# Exploring substitutions in a minibinder against LptC

The target was LptC from Gammaproteobacteria, part of the system that carries lipopolysaccharide to the outer membrane.

Target sequence: MSKRRWIGLLLIAVAALSWWLQRSAEPASQQVFEQMQHEPDYYMDEFELTSFNLAGKPAHKLYADNMKHYAHDGSVELERPHLVVFRDEDEFWDIRAESGRVLNGGETVLLQGEVIILRITSTSAEALQIYTSDLTVHPHVKYVETAAAVKIKDERGVTTAIGMRADLRQRRVALLSEVRGTYEPQSH

Starting design, a 66-residue minibinder: MKIKYIVIVEKNGEPVPLPEPARKEAKAALEVVELFANILNLKDKVELRYKNPDGKFRFKIFIFED

The two are predicted to dock like this:
């Protein structure tokens, strides 16, 4: 009689424990999976990436104060990204933003906050200057756009507008609205 | 495009086998380099320098095949 009661209590305890573990494991494993999808899986501080051309000289330099990689979608976040692109010995481009995001495997790059783009040559440190914000870049189709204010300064003057779209393949730039130009007179 | 990955771990000028945490770090670094190689059309050689969680700098070299 006592052994039969102990066996019954043991079976009930095993069933309750199994039921309890199944409940706990299912919500916990599902919550852990979702949490892993939304957290960075890796980060780097003082990130610096340098590429080289066939002559062994730097071709690109990419800096960031912090880089976070997310396993869920393969996206990357950059804090204060700074890209230098060397064209040849006498020309380079300097691109800076407050933050950046790389999405969809690099199909979309968001440059967020203040964005500064400089073209620098051996004869002019200010050959071209572009000031804007919240710039969207589509590298594979060479397309760039912003809805924000844009200021373009070169050796001949200053152009401002609200919004810009650029097709770098066709070398076409559209300034969307409120386009104003101020040019320095040519004098001796 | 294939990346030939070289991890440089110096100990008296001799290469050493990588422990498991270093292999995971190298895999993560490779994925990041592949992403930027696609965006910037990088070729030949890429050097990556960064500060890891222990506050020490790491240096990795990637050499592209093709």
């Amino acid at each position: 009689m006592s052994k039969r009661r102990w066996i019954g209590l043991l079976l009930i305890a095993v069933a309750a424990l199994s039921w309890w573990l199944q409940r706990s494991a299912e919500p916990a494993s599902q919550q852990v999976f979702e949490q892993m999808q939304h957290e960075p899986d890796y980060y780097m501080d003082e990130f610096e990436l340098t590429s080289f051309n066939l002559a062994g000289k730097p071709a690109h330099k990419l800096y960031a104060d912090n880089m976070k990689h997310y396993a869920h979608d393969g996206s990357v976040e950059l804090e204060r990204p700074h890209l230098v692109v060397f064209r040849d010995e006498d020309e380079f481009w300097d691109i800076r933003a407050e933050s950046g995001r790389v999405l969809n495997g690099g199909e979309t790059v968001l440059l967020q906050g203040e964005v500064i783009i400089l073209r620098i040559t051996s004869t002019s440190a200010e050959a071209l200057q572009i000031y804007t914000s919240d710039l969207t870049v589509h590298p594979h189709v060479k397309y760039v756009e912003t809805a924000a204010a844009v200021k373009i300064k070169d050796e001949r003057g200053v152009t401002t507008a609200i919004g810009m779209r650029a097709d770098l393949r066709q070398r076409r730039v559209a300034l969307l609205s409120e386009v104003r130009g101020t040019y320095e007179p040519q004098s001796h | 495009m294939k990346i030939k990955y070289i991890v440089i771990v110096e100990k008296n000028g001799e290469p050493v086998p990588l422990p498991e945490p270093a292999r995971k770090e190298a895999k993560a670094a490779l994925e990041v380099v592949e992403l930027f190689a696609n965006i910037l059309n990088l070729k030949d050689k890429v050097e990556l320098r960064y500060k890891n969680p222990d506050g020490k700098f790491r240096f990795k070299i990637f050499i592209f095949e093709d």

The binder's first helix laid A28, V32, L35, F36, I39 and L40 across a largely hydrophobic surface of the target. Its second strand ran alongside target residues D45 to F52, pairing through the backbone at binder positions 45, 47, 49 and 51. A loop containing L42 joined helix and strand.

All structures and binding outcomes here come from computational prediction, not from experiment. Each candidate was built on the running best and compared with it, and every substitution was in the binder.

## R49→K

R49, in the binder's strand, formed both a backbone hydrogen bond and a salt bridge with target E48. According to the structural model, R49→K left binding essentially unaffected. Lysine kept the backbone bond but lost the salt bridge, suggesting that the charge pair contributed little. The starting design remained the running best.

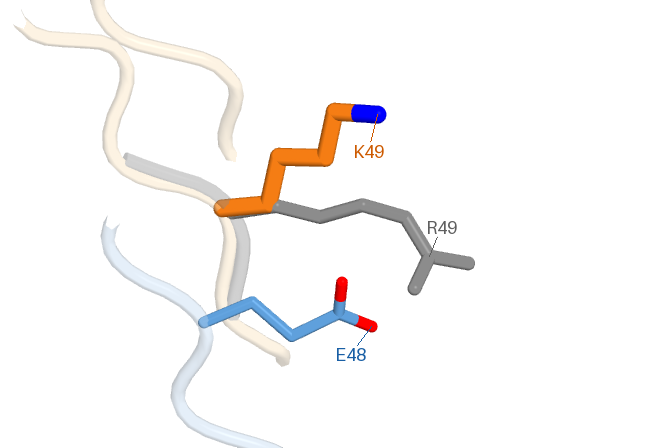
R49→K beside target E48, with the old side chain in gray, the new one in orange and the target in blue. In every panel, a dashed line is a polar contact in that particular model; a bond that most other predictions lack is treated as absent in the text.

## E31→F, V33→M and Y50→T

In the helix, E31 had no lasting target contact and V33 only grazed target L49. In the strand, Y50 rested against target M44. The predicted outcome was a severely destabilized complex. The binder could not be placed reliably, so there were no contacts to explain the loss, and the candidate was dropped.

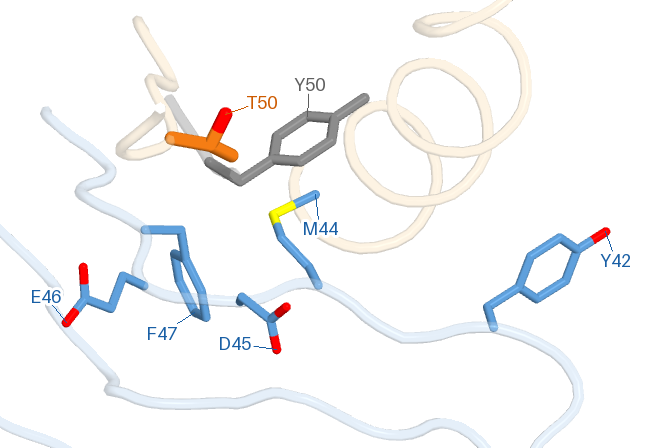
Y50→T, with target Y42, M44 and F47.

## L42→F and D44→H

Loop residue L42 touched target S51 and H60, while D44 brushed target F52, N53 and L54. Introducing L42→F and D44→H was predicted to raise binding. Phenylalanine reached target L49 as well, and histidine settled against the residues that aspartate had only skimmed. The rings probably filled this end of the site better, though neither could be credited separately. This candidate became the running best.

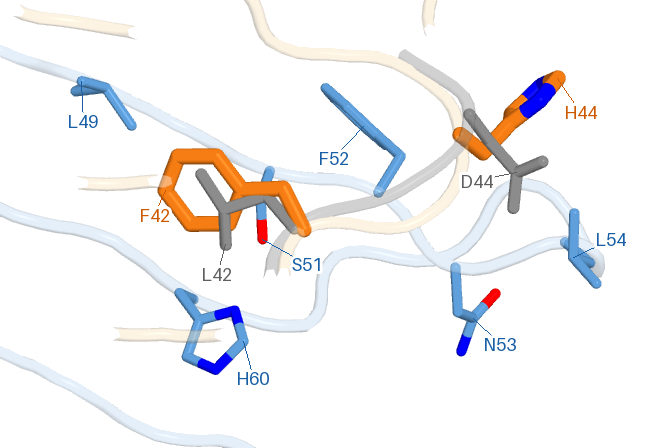
L42→F and D44→H, with target L49, S51, F52, N53, L54 and H60.

## E25→S and E47→W

Helix residue E25 lay against target Y42. Strand residue E47 touched target F52 and paired with the backbone of target T50. In the model, these substitutions left binding about the same. Serine lost its contact, although binder E31 gained a hydrogen bond to target Y42. Tryptophan found no partners beyond those of glutamate, so its bulk apparently added little. Neither substitution was kept.

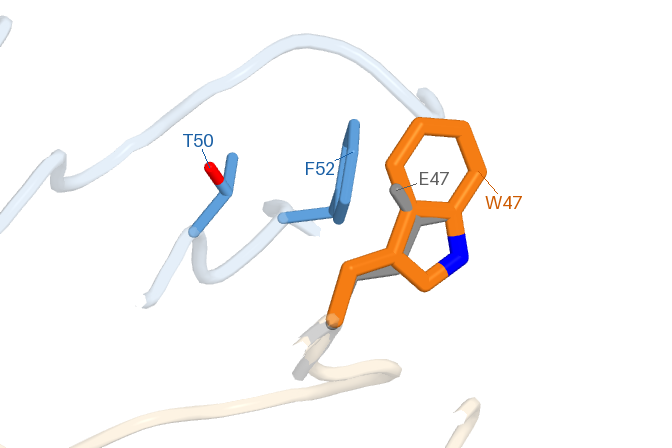
E47→W, with target T50 and F52.

## E25→Q, L35→A and L48→V

Besides E25 at target Y42, this candidate altered two leucines: L35, against target V76, V102 and G105, and L48, against target F47 and L49. The computed result was a less stable complex. Glutamine made no lasting contact, valine retained the partners of L48, and alanine barely reached the target. Shortening L35 plausibly left a hydrophobic patch uncovered, but the other substitutions may have contributed. The running best stood.

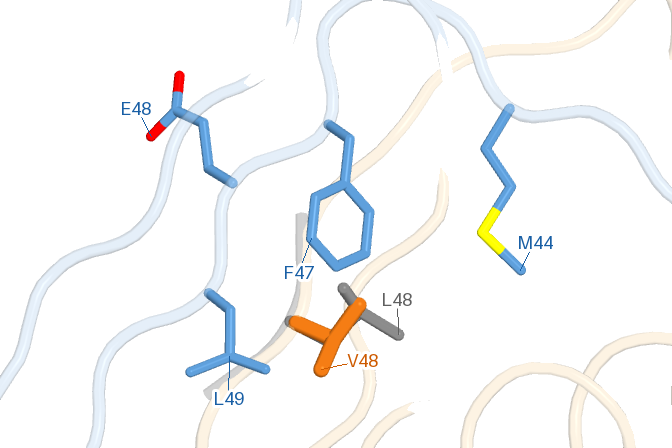
L48→V, with target M44, F47 and L49.

## Y50→T

This time Y50, the neighbor of target M44, was replaced alone. Introducing Y50→T was predicted to lower binding sharply. Threonine still touched target M44 and added a hydrogen bond to the backbone of target D45, but binder E47, K51 and F57 each lost packing against the target. The large ring may have helped seat the whole strand. This substitution could also have accounted for much of the loss in the earlier candidate containing it, and it was rejected.

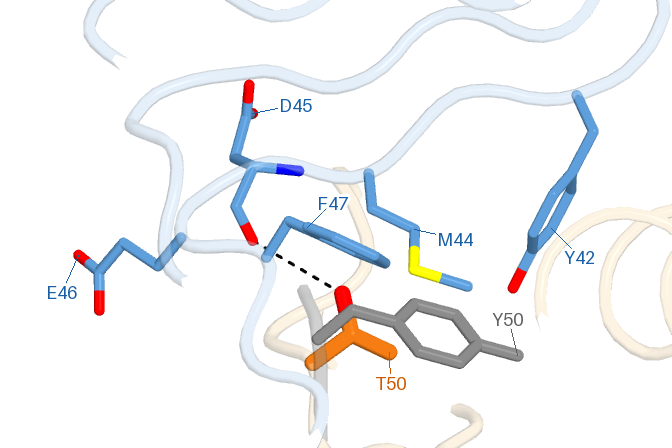
Y50→T, with target M44, D45 and F47.

## L35→M and Y50→H

L35 covered target V76, V102 and G105, and Y50 met target M44. According to the model, the pair of substitutions greatly decreased binding. Both new residues kept those partners, yet binder I39, L40 and F42 lost contact with target V102, L83 and H60, respectively. Flexible methionine or the smaller, more polar histidine may have shifted how the binder sat. Neither was carried forward.

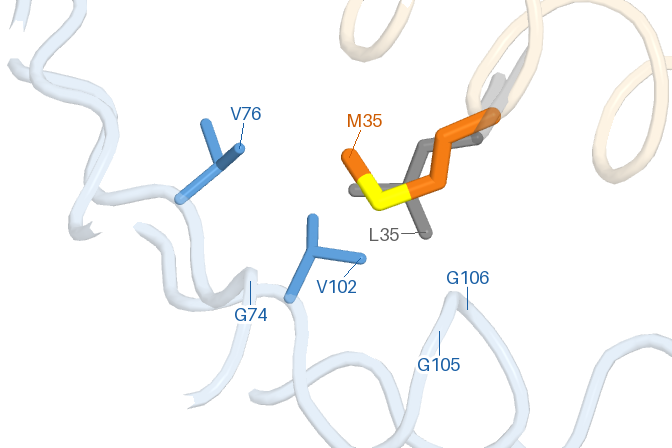
L35→M, with target V76, V102 and G105.

## E25→R, H44→I and P53→K

E25 touched target Y42, H44 lay against target F52, N53 and L54, and loop residue P53 met target Y42 and Y43. The predicted effect was to destabilize the complex. Arginine had no stable partner, isoleucine lost target F52, and lysine traded proline's packing for a backbone hydrogen bond to target Y43. Reduced packing was a possible cause, though no single position was isolated. The candidate was set aside.

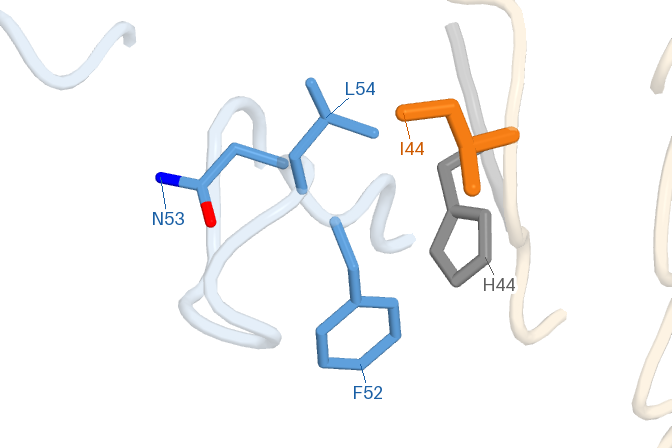
H44→I, with target F52, N53 and L54.

## N38→Q, L40→Y and V46→N

In the helix, N38 skimmed target H140 and L40 nestled against target H60 and L83. Strand residue V46 contacted target L49 and S51. Introducing these substitutions lowered predicted binding substantially. Q38 formed a backbone hydrogen bond with target H140, Y40 kept leucine's partners, and N46 exchanged its packing for a hydrogen bond to target S51. An amide beside a hydrophobic surface, or crowding by tyrosine, may have outweighed the new bonds. None was retained.

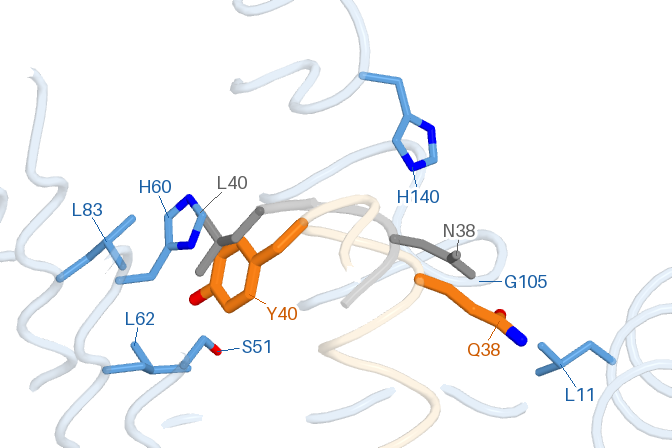
L40→Y and N38→Q, with target H60, L83, G105 and H140.

## E31→D, N38→E and V46→T

E31 was hydrogen-bonded to target H69, N38 lightly touched target H140, and V46 sat against target L49 and S51. The model showed binding largely unaffected. Aspartate lost its contact, glutamate packed and hydrogen-bonded with target H140, and threonine lay against target T50 and S51. Gains and losses may have canceled, and threonine's resemblance to valine probably made it tolerable. The running best was unchanged.

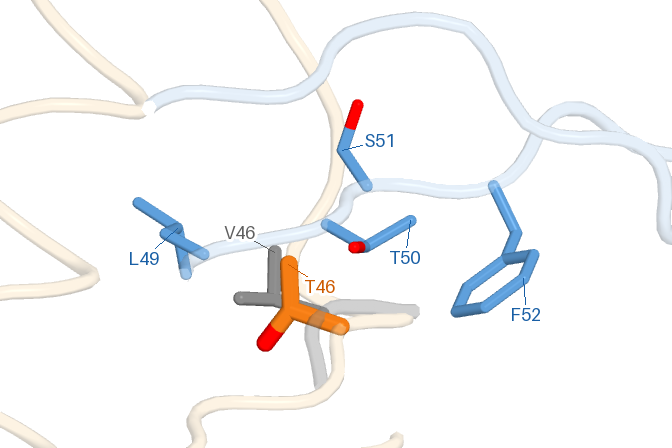
V46→T, with target L49, T50 and S51.

## K45→R and L48→K

K45 paired with the backbone of target F52 and leaned on that residue, while L48 faced target F47 and L49. The computed outcome was a strongly destabilized complex, with no trustworthy placement of the binder. Forcing a charge against hydrophobic side chains at position 48 seemed a likelier cause than the conservative change at 45, but no contacts could confirm this. The candidate was discarded.

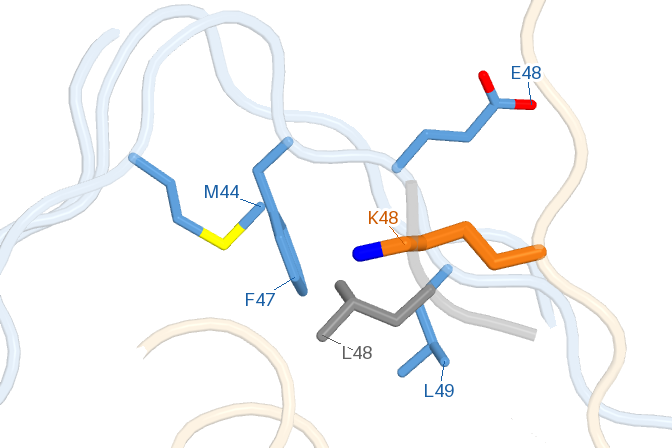
L48→K, with target M44, F47 and L49.

## L40→Q

L40 sat near the end of the helix, against target H60 and L83. Introducing L40→Q was predicted to weaken binding markedly. Glutamine kept target H60 but lost target L83, and nearby binder F42 lost target L49. Since this substitution stood alone, it suggested that the spot needed a nonpolar side chain. Leucine was kept.

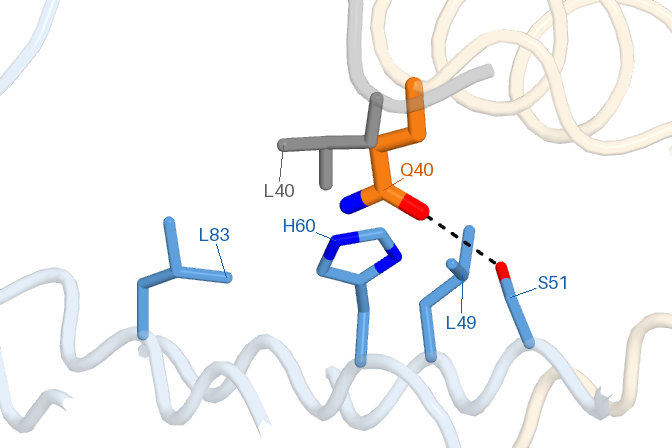
L40→Q, with target L49, H60 and L83.

## L30→I, K45→L and P53→E

Helix residue L30 had no persistent target contact, K45 paired with and leaned on target F52, and P53 touched target Y42 and Y43. According to the model, this combination increased binding. I30 stayed clear of the target, L45 preserved lysine's contacts, and E53 made a backbone hydrogen bond to target Y43. Binder E31 also gained contacts with target Y42 and H69.

Leucine may have suited the aromatic target F52 better than lysine did, although no substitution was isolated. The bond at position 53 was unlikely to be the whole explanation, since K53 had made it too. All three were carried into the new running best.

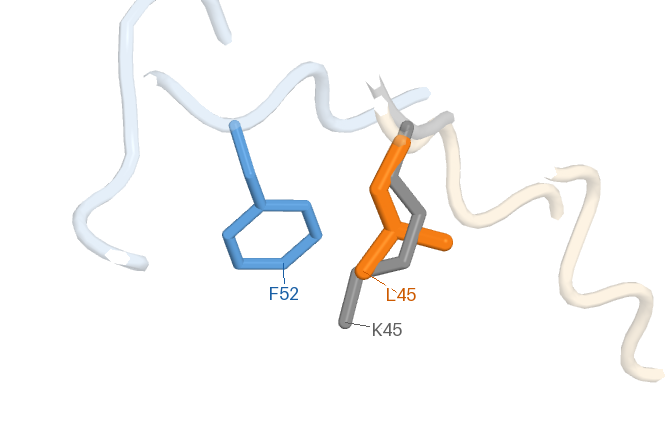
K45→L, with target F52.

## L48→Y, R49→V and Y50→L

In the running best, L48 touched target M44, F47 and L49, R49 paired with the backbone of target E48, and Y50 met target M44. The predicted outcome was a far less stable complex. V49 kept the backbone bond and L50 still reached target M44, but Y48 lost target F47, and binder E31 and V32 lost target Y42. Poor fit at 48 or removal of the ring at 50 could have been responsible. The candidate was not kept.

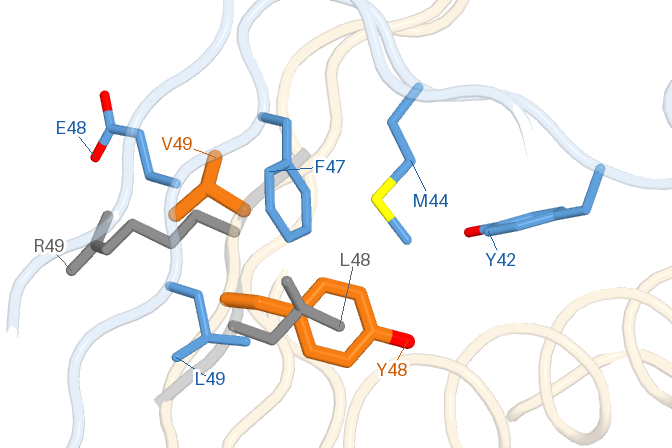
L48→Y and R49→V, with target M44, F47, E48 and L49.

## P19→T

P19 lay in a binder loop with no sustained target contact. Introducing P19→T was predicted to raise binding. Threonine did not engage the target either, and binder L40 lost a backbone hydrogen bond to target H60, so the contacts did not explain the gain. This candidate became the running best.

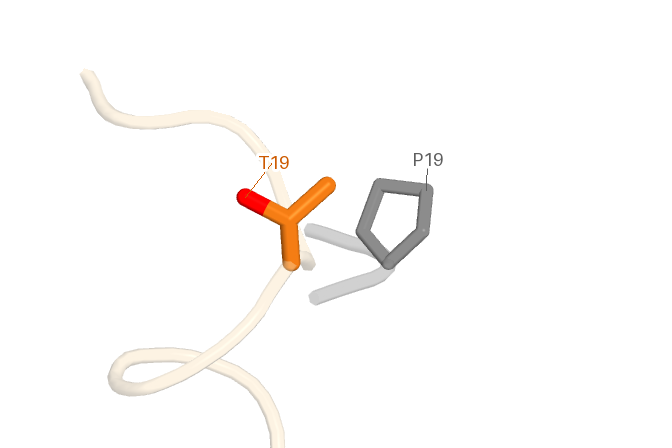
P19→T, with no target residue near enough to be drawn.

## The final design

The best design overall carried P19→T, L30→I, L42→F, D44→H, K45→L and P53→E. Its interface was modelled with confidence, and its predicted binding was far better than that of the start.

Final sequence: MKIKYIVIVEKNGEPVPLTEPARKEAKAAIEVVELFANILNFKHLVELRYKNEDGKFRFKIFIFED

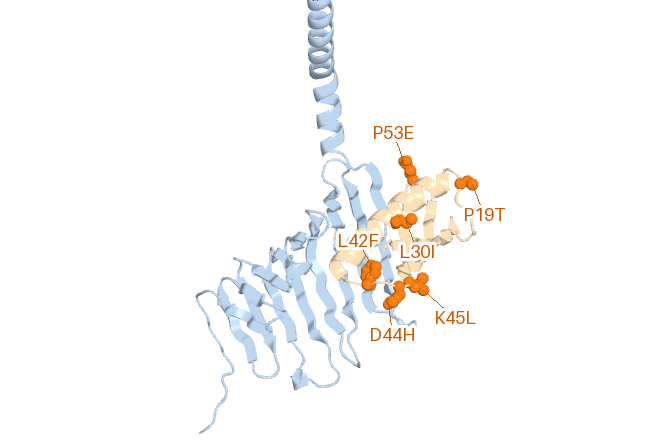
The final complex, with the target in pale blue, the binder in pale orange and the side chains that differ from the start as orange spheres.

## What LptC wants from a binder

The predictions favored a hydrophobic helix face beside a strand paired with target D45 to F52. On the helix, V32, L35, F36, I39 and L40 covered the target's nonpolar surface, including F47, L49, V76, L83 and V102. The evidence for leucine was clearest at 40, while V32, F36 and I39 were never varied.

On the strand, the predictions favored valine or similarly shaped threonine at 46, leucine at 48 and tyrosine at 50. Every candidate that replaced L48 or Y50 fared worse, though only Y50→T was tested alone. Rings at binder positions 42 and 44 and leucine at 45 were favored as parts of combinations, while the salt bridge at 49 appeared dispensable.

The models argued against shrinking the hydrophobic anchors, placing amides or charges against nonpolar patches, and giving up close packing for an extra hydrogen bond.